The nanobody in this study covered a surface on the alpha chain of ribonucleoside-diphosphate reductase from Bradyrhizobium. There, a β-strand lay beside a pair of helices near the end of the chain shown, mixing hydrophobic side chains with charged ones. All structures and outcomes below were computed, and none was tested in the laboratory.

Target sequence: MTRQRLPNKRLSIAFSFECEGFRYRATASRFADGRLAEIFLDTDKLDTPLQQNAETAAVLVSLLLQHGVDVGTIRHSIRGPIAIAIDLAEAP

Starting nanobody: QVQLAETGGGLVQPGGARTLSCAASESIAGIVLTGWYRQAPGKPRELVAEITSKGLTFYGDSLKGRFTISRDNAANTVNLQMNNLAPEDTALYYCNAYWLEDYTYKPYWGQGTQVTVSS

Structure prediction before any mutation:
């Protein structure tokens, strides 16, 4: 399946949440049809393994989304702050 | 401040069933994410089930389809139906909910309710 790329102008929301005692910031972007397309996940502790793990998880989820993997399939396969970020992005 | 109170714990025989209930001090219709976690002695806390404001549910890997989460907006509760309980399910069960406070979704936790499955 060919990677579906985001348009130059896109709908994005940014939010913060707490998970496992740490604060995270997420940015979620959607395709024109409203499906989740990309998520960024950062902590306030740059240059740490926590930050590296958050970034890596977000990159991998975003690549799966852009290759057409259903967000529900992804959500059921993962745990941790990236899973909470997906839940919060999909909740409103 | 949001307050959550769990009820329904207690001693249960193997194979038995139990419903846990989590009552919220504010309307659950406005909660974006809520769920149940459990912690057995000496083990990390683990997800049991969660449900979003849209009704999407997610379950922990170890539950084998025995547990069901639901929202009851009329009763203002989040319920966990537990079936075919085994000694491995013995744990302190916590409910939580995410509220937006100062531009951050923060989790609030109840005090927990103990479920003990006799050996």
């Amino acid at each position: 399946m060919t990677r579906q790329r985001l348009p130059n102008k896109r709908l994005s929301i940014a939010f913060s949440f707490e998970c496992e005692g740490f604060r995270y910031r997420a940015t979620a972007s959607r395709f024109a049809d409203g499906r989740l397309a990309e998520i960024f996940l950062d902590t306030d502790k740059l240059d740490t393994p926590l930050q590296q793990n958050a970034e890596t998880a977000a990159v991998l989820v975003s690549l799966l989304l852009q290759h057409g993997v259903d967000v529900g399939t992804i959500r059921h396969s993962i745990r941790g702050p990236i899973a909470i970020a997906i839940d919060l992005a999909e909740a409103p | 401040q949001v307050q959550l109170a769990e009820t329904g714990g207690g001693l249960v025989q193997p194979g038995g069933a139990r419903t846990l209930s989590c009552a919220a001090s504010e309307s659950i219709a406005g909660i974006v994410l809520t769920g149940w976690y459990r912690q057995a002695p000496g083990k990390p806390r683990e997800l049991v089930a969660e449900i979003t404001s849209k009704g999407l549910t997610f379950y922990g890997d170890s539950l084998k389809g025995r547990f069901t989460i639901s929202r009851d907006n009329a009763a203002n509760t989040v319920n966990l139906q537990m079936n075919n309980l085994a000694p491995e399910d013995t744990a302190l069960y916590y409910c939580n909910a995410y509220w937006l406070e100062d531009y951050t979704y923060k989790p609030y936790w109840g005090q927990g309710t103990q479920v003990t499955v006799s050996s």

Residues are numbered sequentially along each chain, not by an antibody scheme. Every mutation was made in the nanobody, and each design was built on and compared with the running best, initially the starting sequence.

## Design 1: Y105H

Y105H, in CDR3, was predicted to impair binding severely. The tyrosine had packed against target F15, F17 and L88, while its backbone hydrogen-bonded to that of target S16 and E18, much as paired β-strands do. With histidine, the complex could not be modelled reliably. The smaller, more polar ring probably covered this hydrophobic patch poorly.

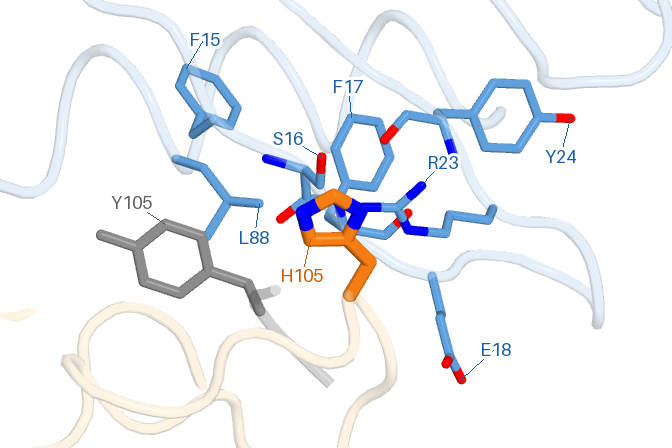
Y105H overlaid on the earlier pose near target F15, F17 and L88, with the old side chain gray, the new one orange and target residues blue. Here and below, any dashes link polar atoms that lie close in one sampled model; the text goes by what most predictions agree on, which may be fewer bonds.

## Design 2: L33R and P107V

Pairing L33R in CDR1 with P107V in CDR3 made the modelled interaction much weaker. L33 had rested on target D87 and L88, and P107 on target E18, but the variant had no dependable pose. Arginine may have been too long and polar to sit against L88, despite the nearby aspartate, or losing proline may have loosened CDR3.

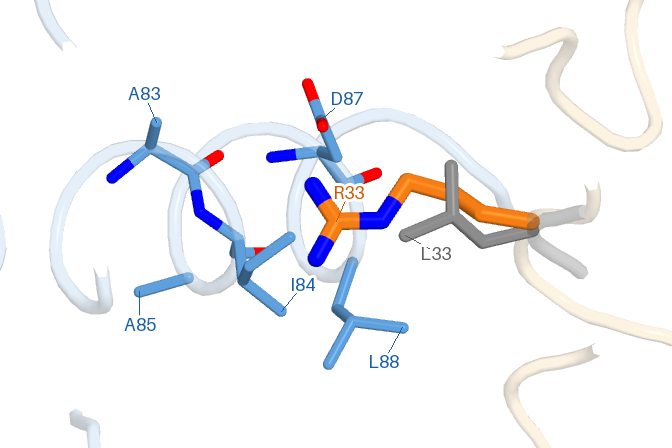
L33R superimposed on the earlier pose, beside target I84, D87 and L88.

## Design 3: Y98P and Y103F

The CDR3 mutations Y98P and Y103F together scored far below the running best. Y98 had hydrogen-bonded to the backbone of target E18 and packed on target I84, whereas Y103 only grazed target S16. The new placement was uncertain. Y98P was the likelier cause, since proline lacks tyrosine's reach and constrains the backbone, but it was not tested alone.

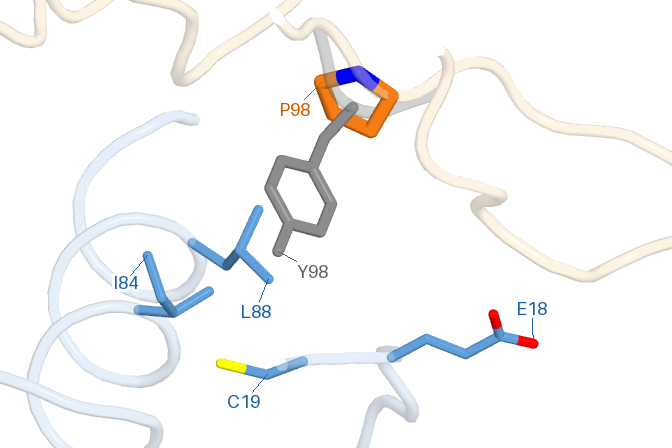
Y98P laid onto the earlier pose, near target E18, I84 and L88.

## Design 4: Y98V and Y105W

With Y98V and Y105W, both in CDR3, predicted binding fell sharply. No trustworthy pose emerged to replace the tyrosines' contacts with the target strand and with target I84 and L88. Valine is short and has no hydroxyl, while tryptophan may have crowded target F15 and F17. Either mutation could have been responsible.

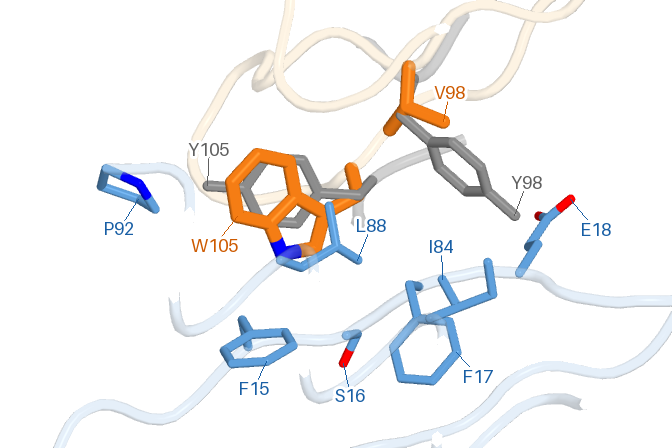
Y98V and Y105W overlaid on the earlier pose, with target F15, F17, E18 and I84.

## Design 5: S53I

S53I, in CDR2, left predicted binding essentially unchanged and was not retained. Serine had formed a hydrogen bond to the backbone of target A91, which isoleucine merely brushed. That bond appeared dispensable, perhaps because water can readily take over an exposed hydrogen bond at the rim of an interface.

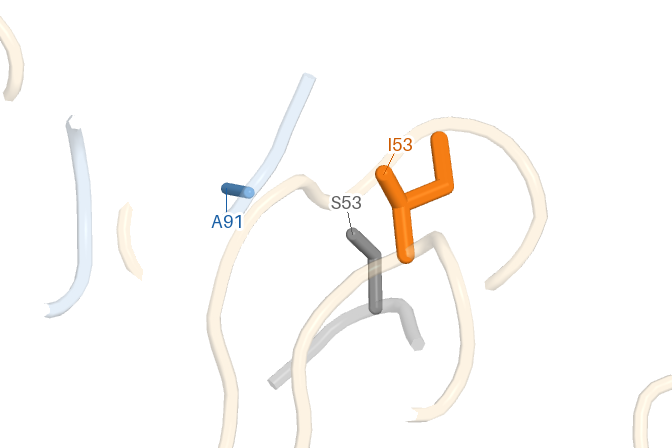
S53I beside target A91.

## Design 6: K54S

The CDR2 mutation K54S greatly weakened the modelled interaction. Lysine had lain against target A91 and P92 and hydrogen-bonded to the backbone of P92. The serine variant found no convincing placement. Lysine offers a hydrocarbon stem for packing and a distant polar tip, and serine was probably too short to replace either.

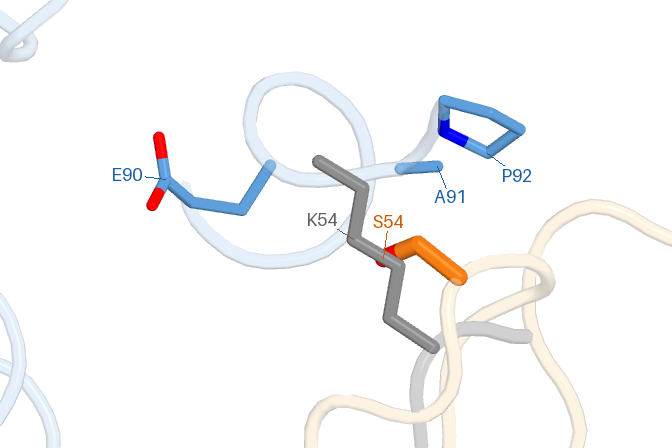
K54S near target E90, A91 and P92.

## Design 7: K54Y and Y98H

K54Y in CDR2, combined with Y98H in CDR3, scored far below the running best. The old residues had held target A91 and P92 on one side and target E18 and I84 on the other, and the new contacts could not be assigned. A rigid ring may have been a poor substitute for flexible lysine, and histidine is shorter than tyrosine, but their effects were not separable.

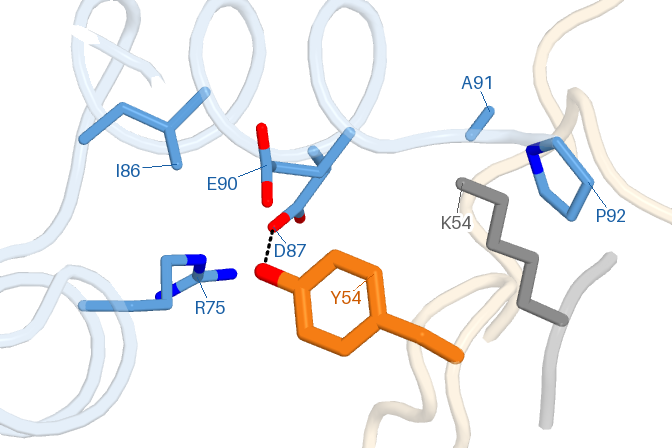
K54Y near target E90, A91 and P92.

## Design 8: E50F and Y98W

Introducing E50F in CDR2 and Y98W in CDR3 was predicted to impair binding. E50 had formed a salt bridge with target R75 while lying close to the like charge of target D87. Phenylalanine could do neither, and tryptophan lacked the hydroxyl of Y98. Either ring might have been too bulky, though the uncertain pose left this open. The starting sequence remained the running best.

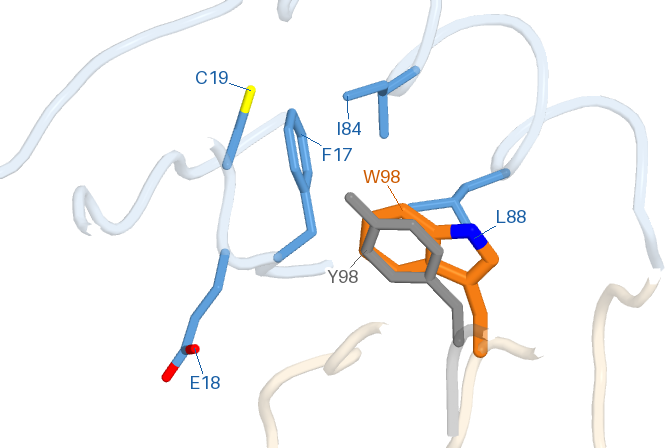
Y98W near target F17, E18, I84 and L88.

## Design 9: E50A

E50A, in CDR2, was predicted to improve binding greatly and became the running best. Alanine gave up the salt bridge with target R75 and made only glancing contact with target D87. Elsewhere, nanobody F58 gained packing on target E90, and nanobody Y98 on target L88.

Repulsion from D87, along with the cost of stripping water from a carboxylate, had probably outweighed the salt bridge. A small neutral residue may also have let the surfaces settle closer. Phenylalanine had removed the same charge without a gain, but it was much larger and came with a second mutation.

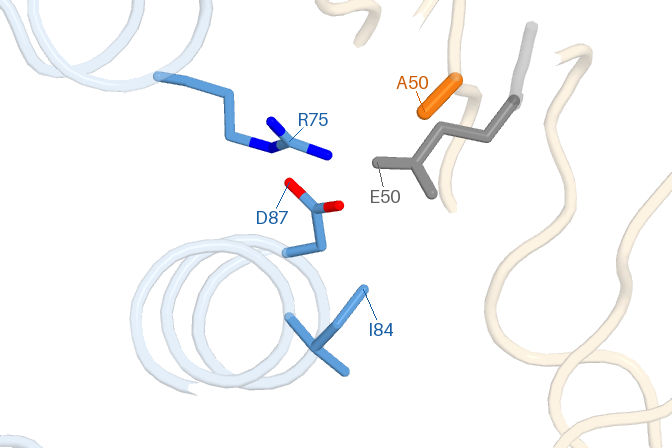
E50A with target R75, I84 and D87.

## Design 10: L56I and F58L

The modelled interaction got weaker with L56I and F58L, both in CDR2. L56 had packed on target E90, and F58 had spread across target G72, R75, D87 and E90. Afterwards, I56 scarcely reached E90 and L58 only skimmed D87. Thinner packing on the helices plausibly explained the decline, although neither mutation was isolated.

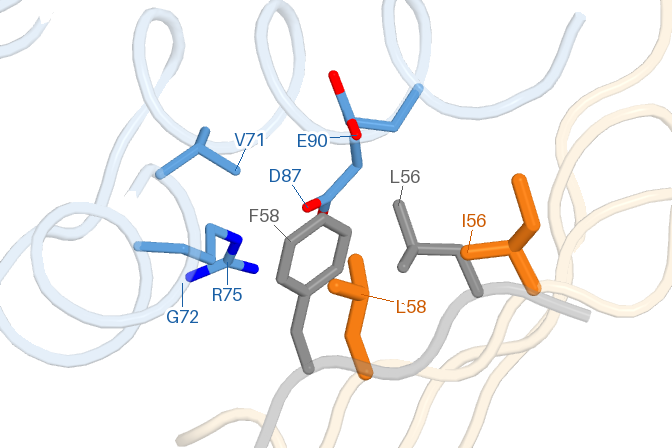
L56I and F58L near target G72, R75, D87 and E90.

## Design 11: L33P and Y105T

L33P in CDR1 with Y105T in CDR3 scored far below the running best. Both original residues had packed on target L88, and the variant could not be placed with any certainty. Proline may have distorted the backbone at position 33, while threonine was probably too small to span target F15, F17 and L88.

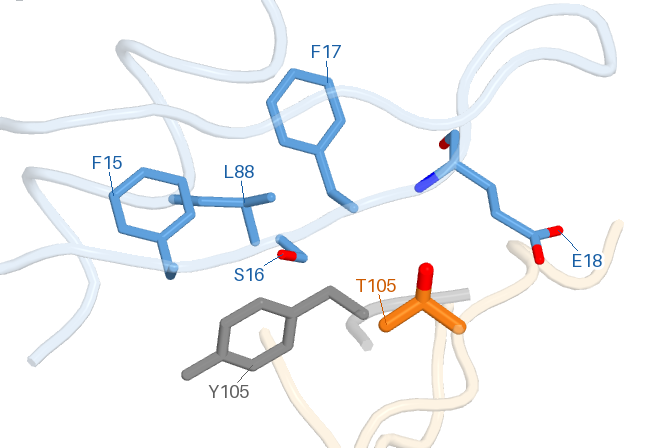
Y105T superimposed on the earlier pose, with target F15, F17 and L88.

## Design 12: G30I and Y103S

G30I in CDR1 with Y103S in CDR3 scored above the running best, and both were carried forward alongside E50A. Position 30 had no persistent contact with the target before or after, and position 103 still only grazed target S16. These contacts did not explain the gain. An effect on loop shape was possible, but neither mutation could be credited individually.

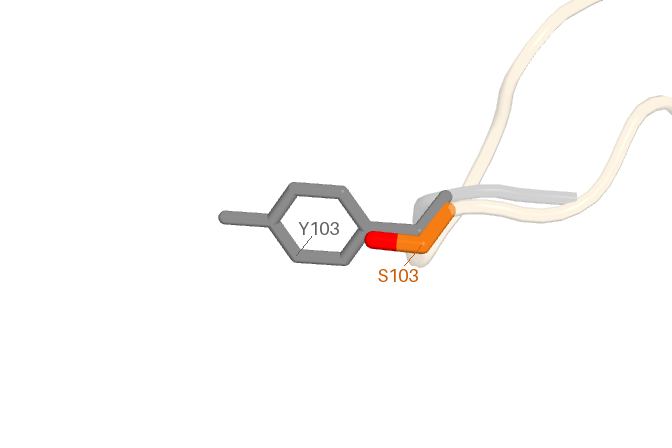
Y103S, with no target residue close enough to be drawn.

## Design 13: F58Y

F58Y, in CDR2, was predicted to impair binding. Tyrosine kept the packing on target R75 and D87 but lost that on target G72 and E90, while nanobody S53 gained a hydrogen bond to the backbone of target A91. The added hydroxyl may have been awkward to accommodate against the helices.

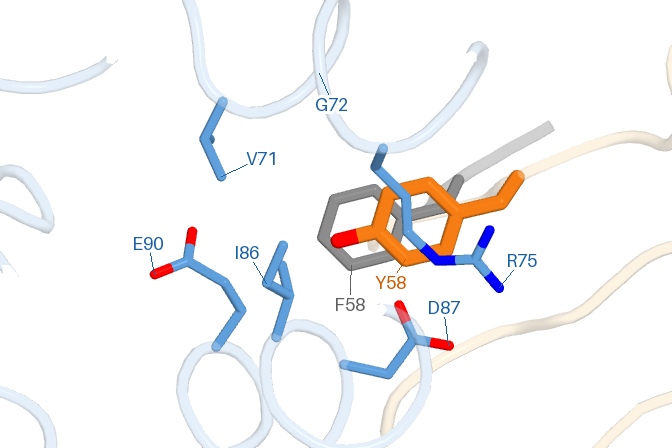
F58Y among target G72, R75, D87 and E90.

## Design 14: S103N and Y105H

Combining S103N and Y105H in CDR3 made the modelled interaction far weaker. S103 had hardly met target S16, whereas Y105 had covered target F15, F17 and L88, and the variant lacked a reliable pose. Since Y105H alone had caused a similar collapse, histidine was the likely cause here too.

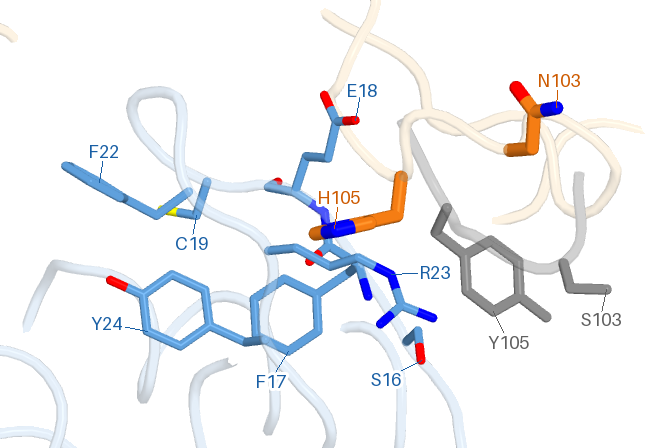
S103N and Y105H overlaid on the earlier pose, near target S16, F17, E18 and R23.

## Design 15: F58I

F58I, in CDR2, scored about level with the running best and was not adopted. Isoleucine packed on target R75 and D87 but no longer on target G72 and E90. Tyrosine had lost the same contacts and fared worse, so that loss alone could not explain its decline. The position seemed to favor a wholly nonpolar side chain able to reach R75 and D87, aromatic or not.

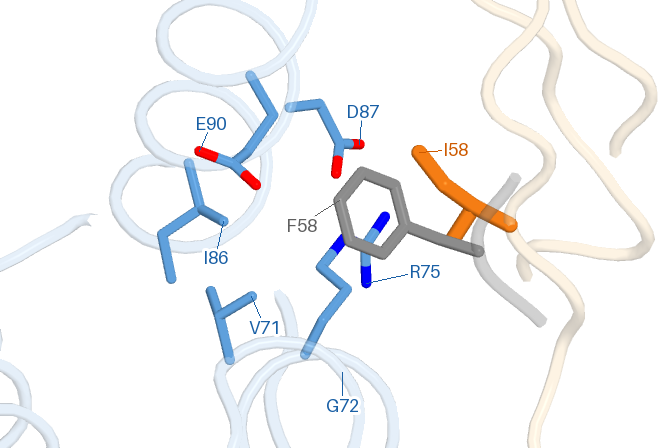
F58I among target G72, R75, D87 and E90.

## Design 16: Y59H

Predicted binding held steady with Y59H, in CDR2, and the running best was kept. A faint contact with target H76 became a hydrogen bond from the nanobody backbone, while nanobody F58 lost its packing on target G72. These small shifts may have cancelled, or may each have mattered little.

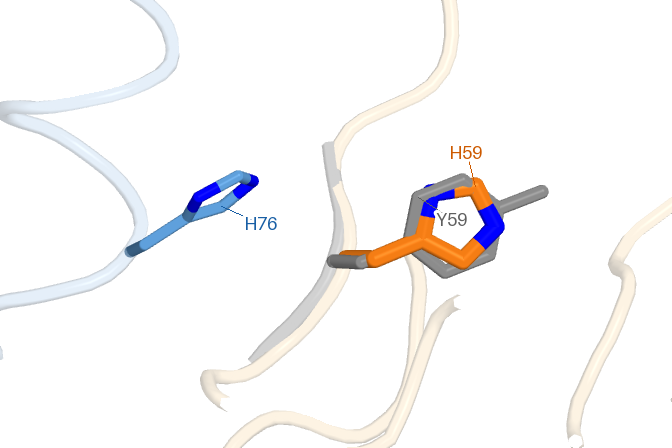
Y59H beside target H76.

## Design 17: T104D

The CDR3 mutation T104D was predicted to impair binding severely. Threonine had packed on target S16 and F17 and hydrogen-bonded to target R23. Although aspartate might have paired with that arginine, no credible pose resulted. Losing threonine's branched shape and placing a negative charge near target F17 and E18 may have outweighed any attraction.

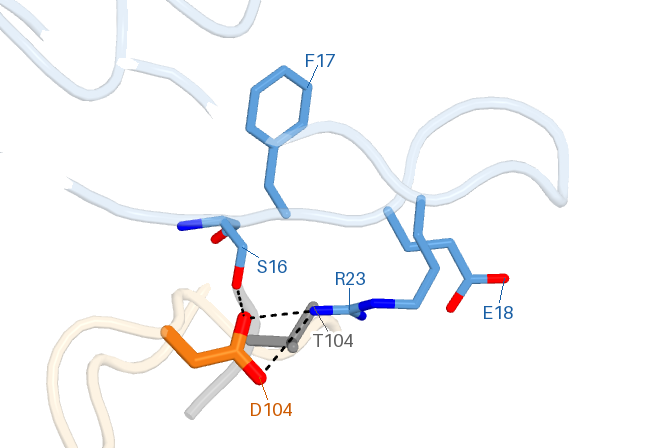
T104D near target S16, F17, E18 and R23.

## What the predictions favored

The best overall was design 12, carrying G30I, E50A and Y103S. It scored far above the starting nanobody, and its interface was modelled with confidence.

Final nanobody: QVQLAETGGGLVQPGGARTLSCAASESIAIIVLTGWYRQAPGKPRELVAAITSKGLTFYGDSLKGRFTISRDNAANTVNLQMNNLAPEDTALYYCNAYWLEDSTYKPYWGQGTQVTVSS

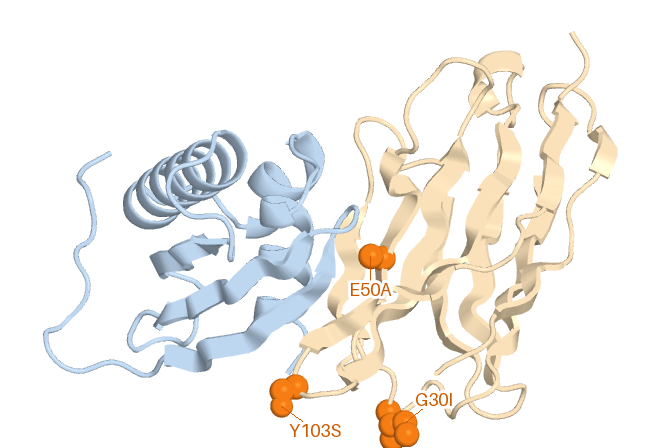
The whole final complex, with the target pale blue, the nanobody pale orange and the side chains that differ from the start as orange spheres.

Along the target strand, the predictions favored tyrosine at nanobody position 105, pairing its backbone with target S16 and E18 and covering target F15, F17 and L88. Beside it, they preferred neutral threonine to aspartate at 104. Nanobody Y98 bridged target E18 to I84 and L88, L33 lay on target D87 and L88, and P107 met target E18. These were residues to keep provisionally, since they were only ever replaced together with another mutation.

Over the helices, the predictions favored a small, uncharged residue at nanobody position 50 and phenylalanine or isoleucine at 58, against target R75 and D87. Nanobody L56 packed on target E90, and the long side chain of K54 was preferred against target P92. Nanobody positions 53 and 59 tolerated the replacements tried, while I30 and S103 helped as a pair for reasons the contacts did not reveal.

The changes to avoid were a smaller or more polar ring at 105, a short side chain at 54, a hydroxyl on the ring at 58, and an acidic residue at 50 or 104. At both of those last positions, a nearby target arginine was not enough to make a negative charge favorable in the predictions.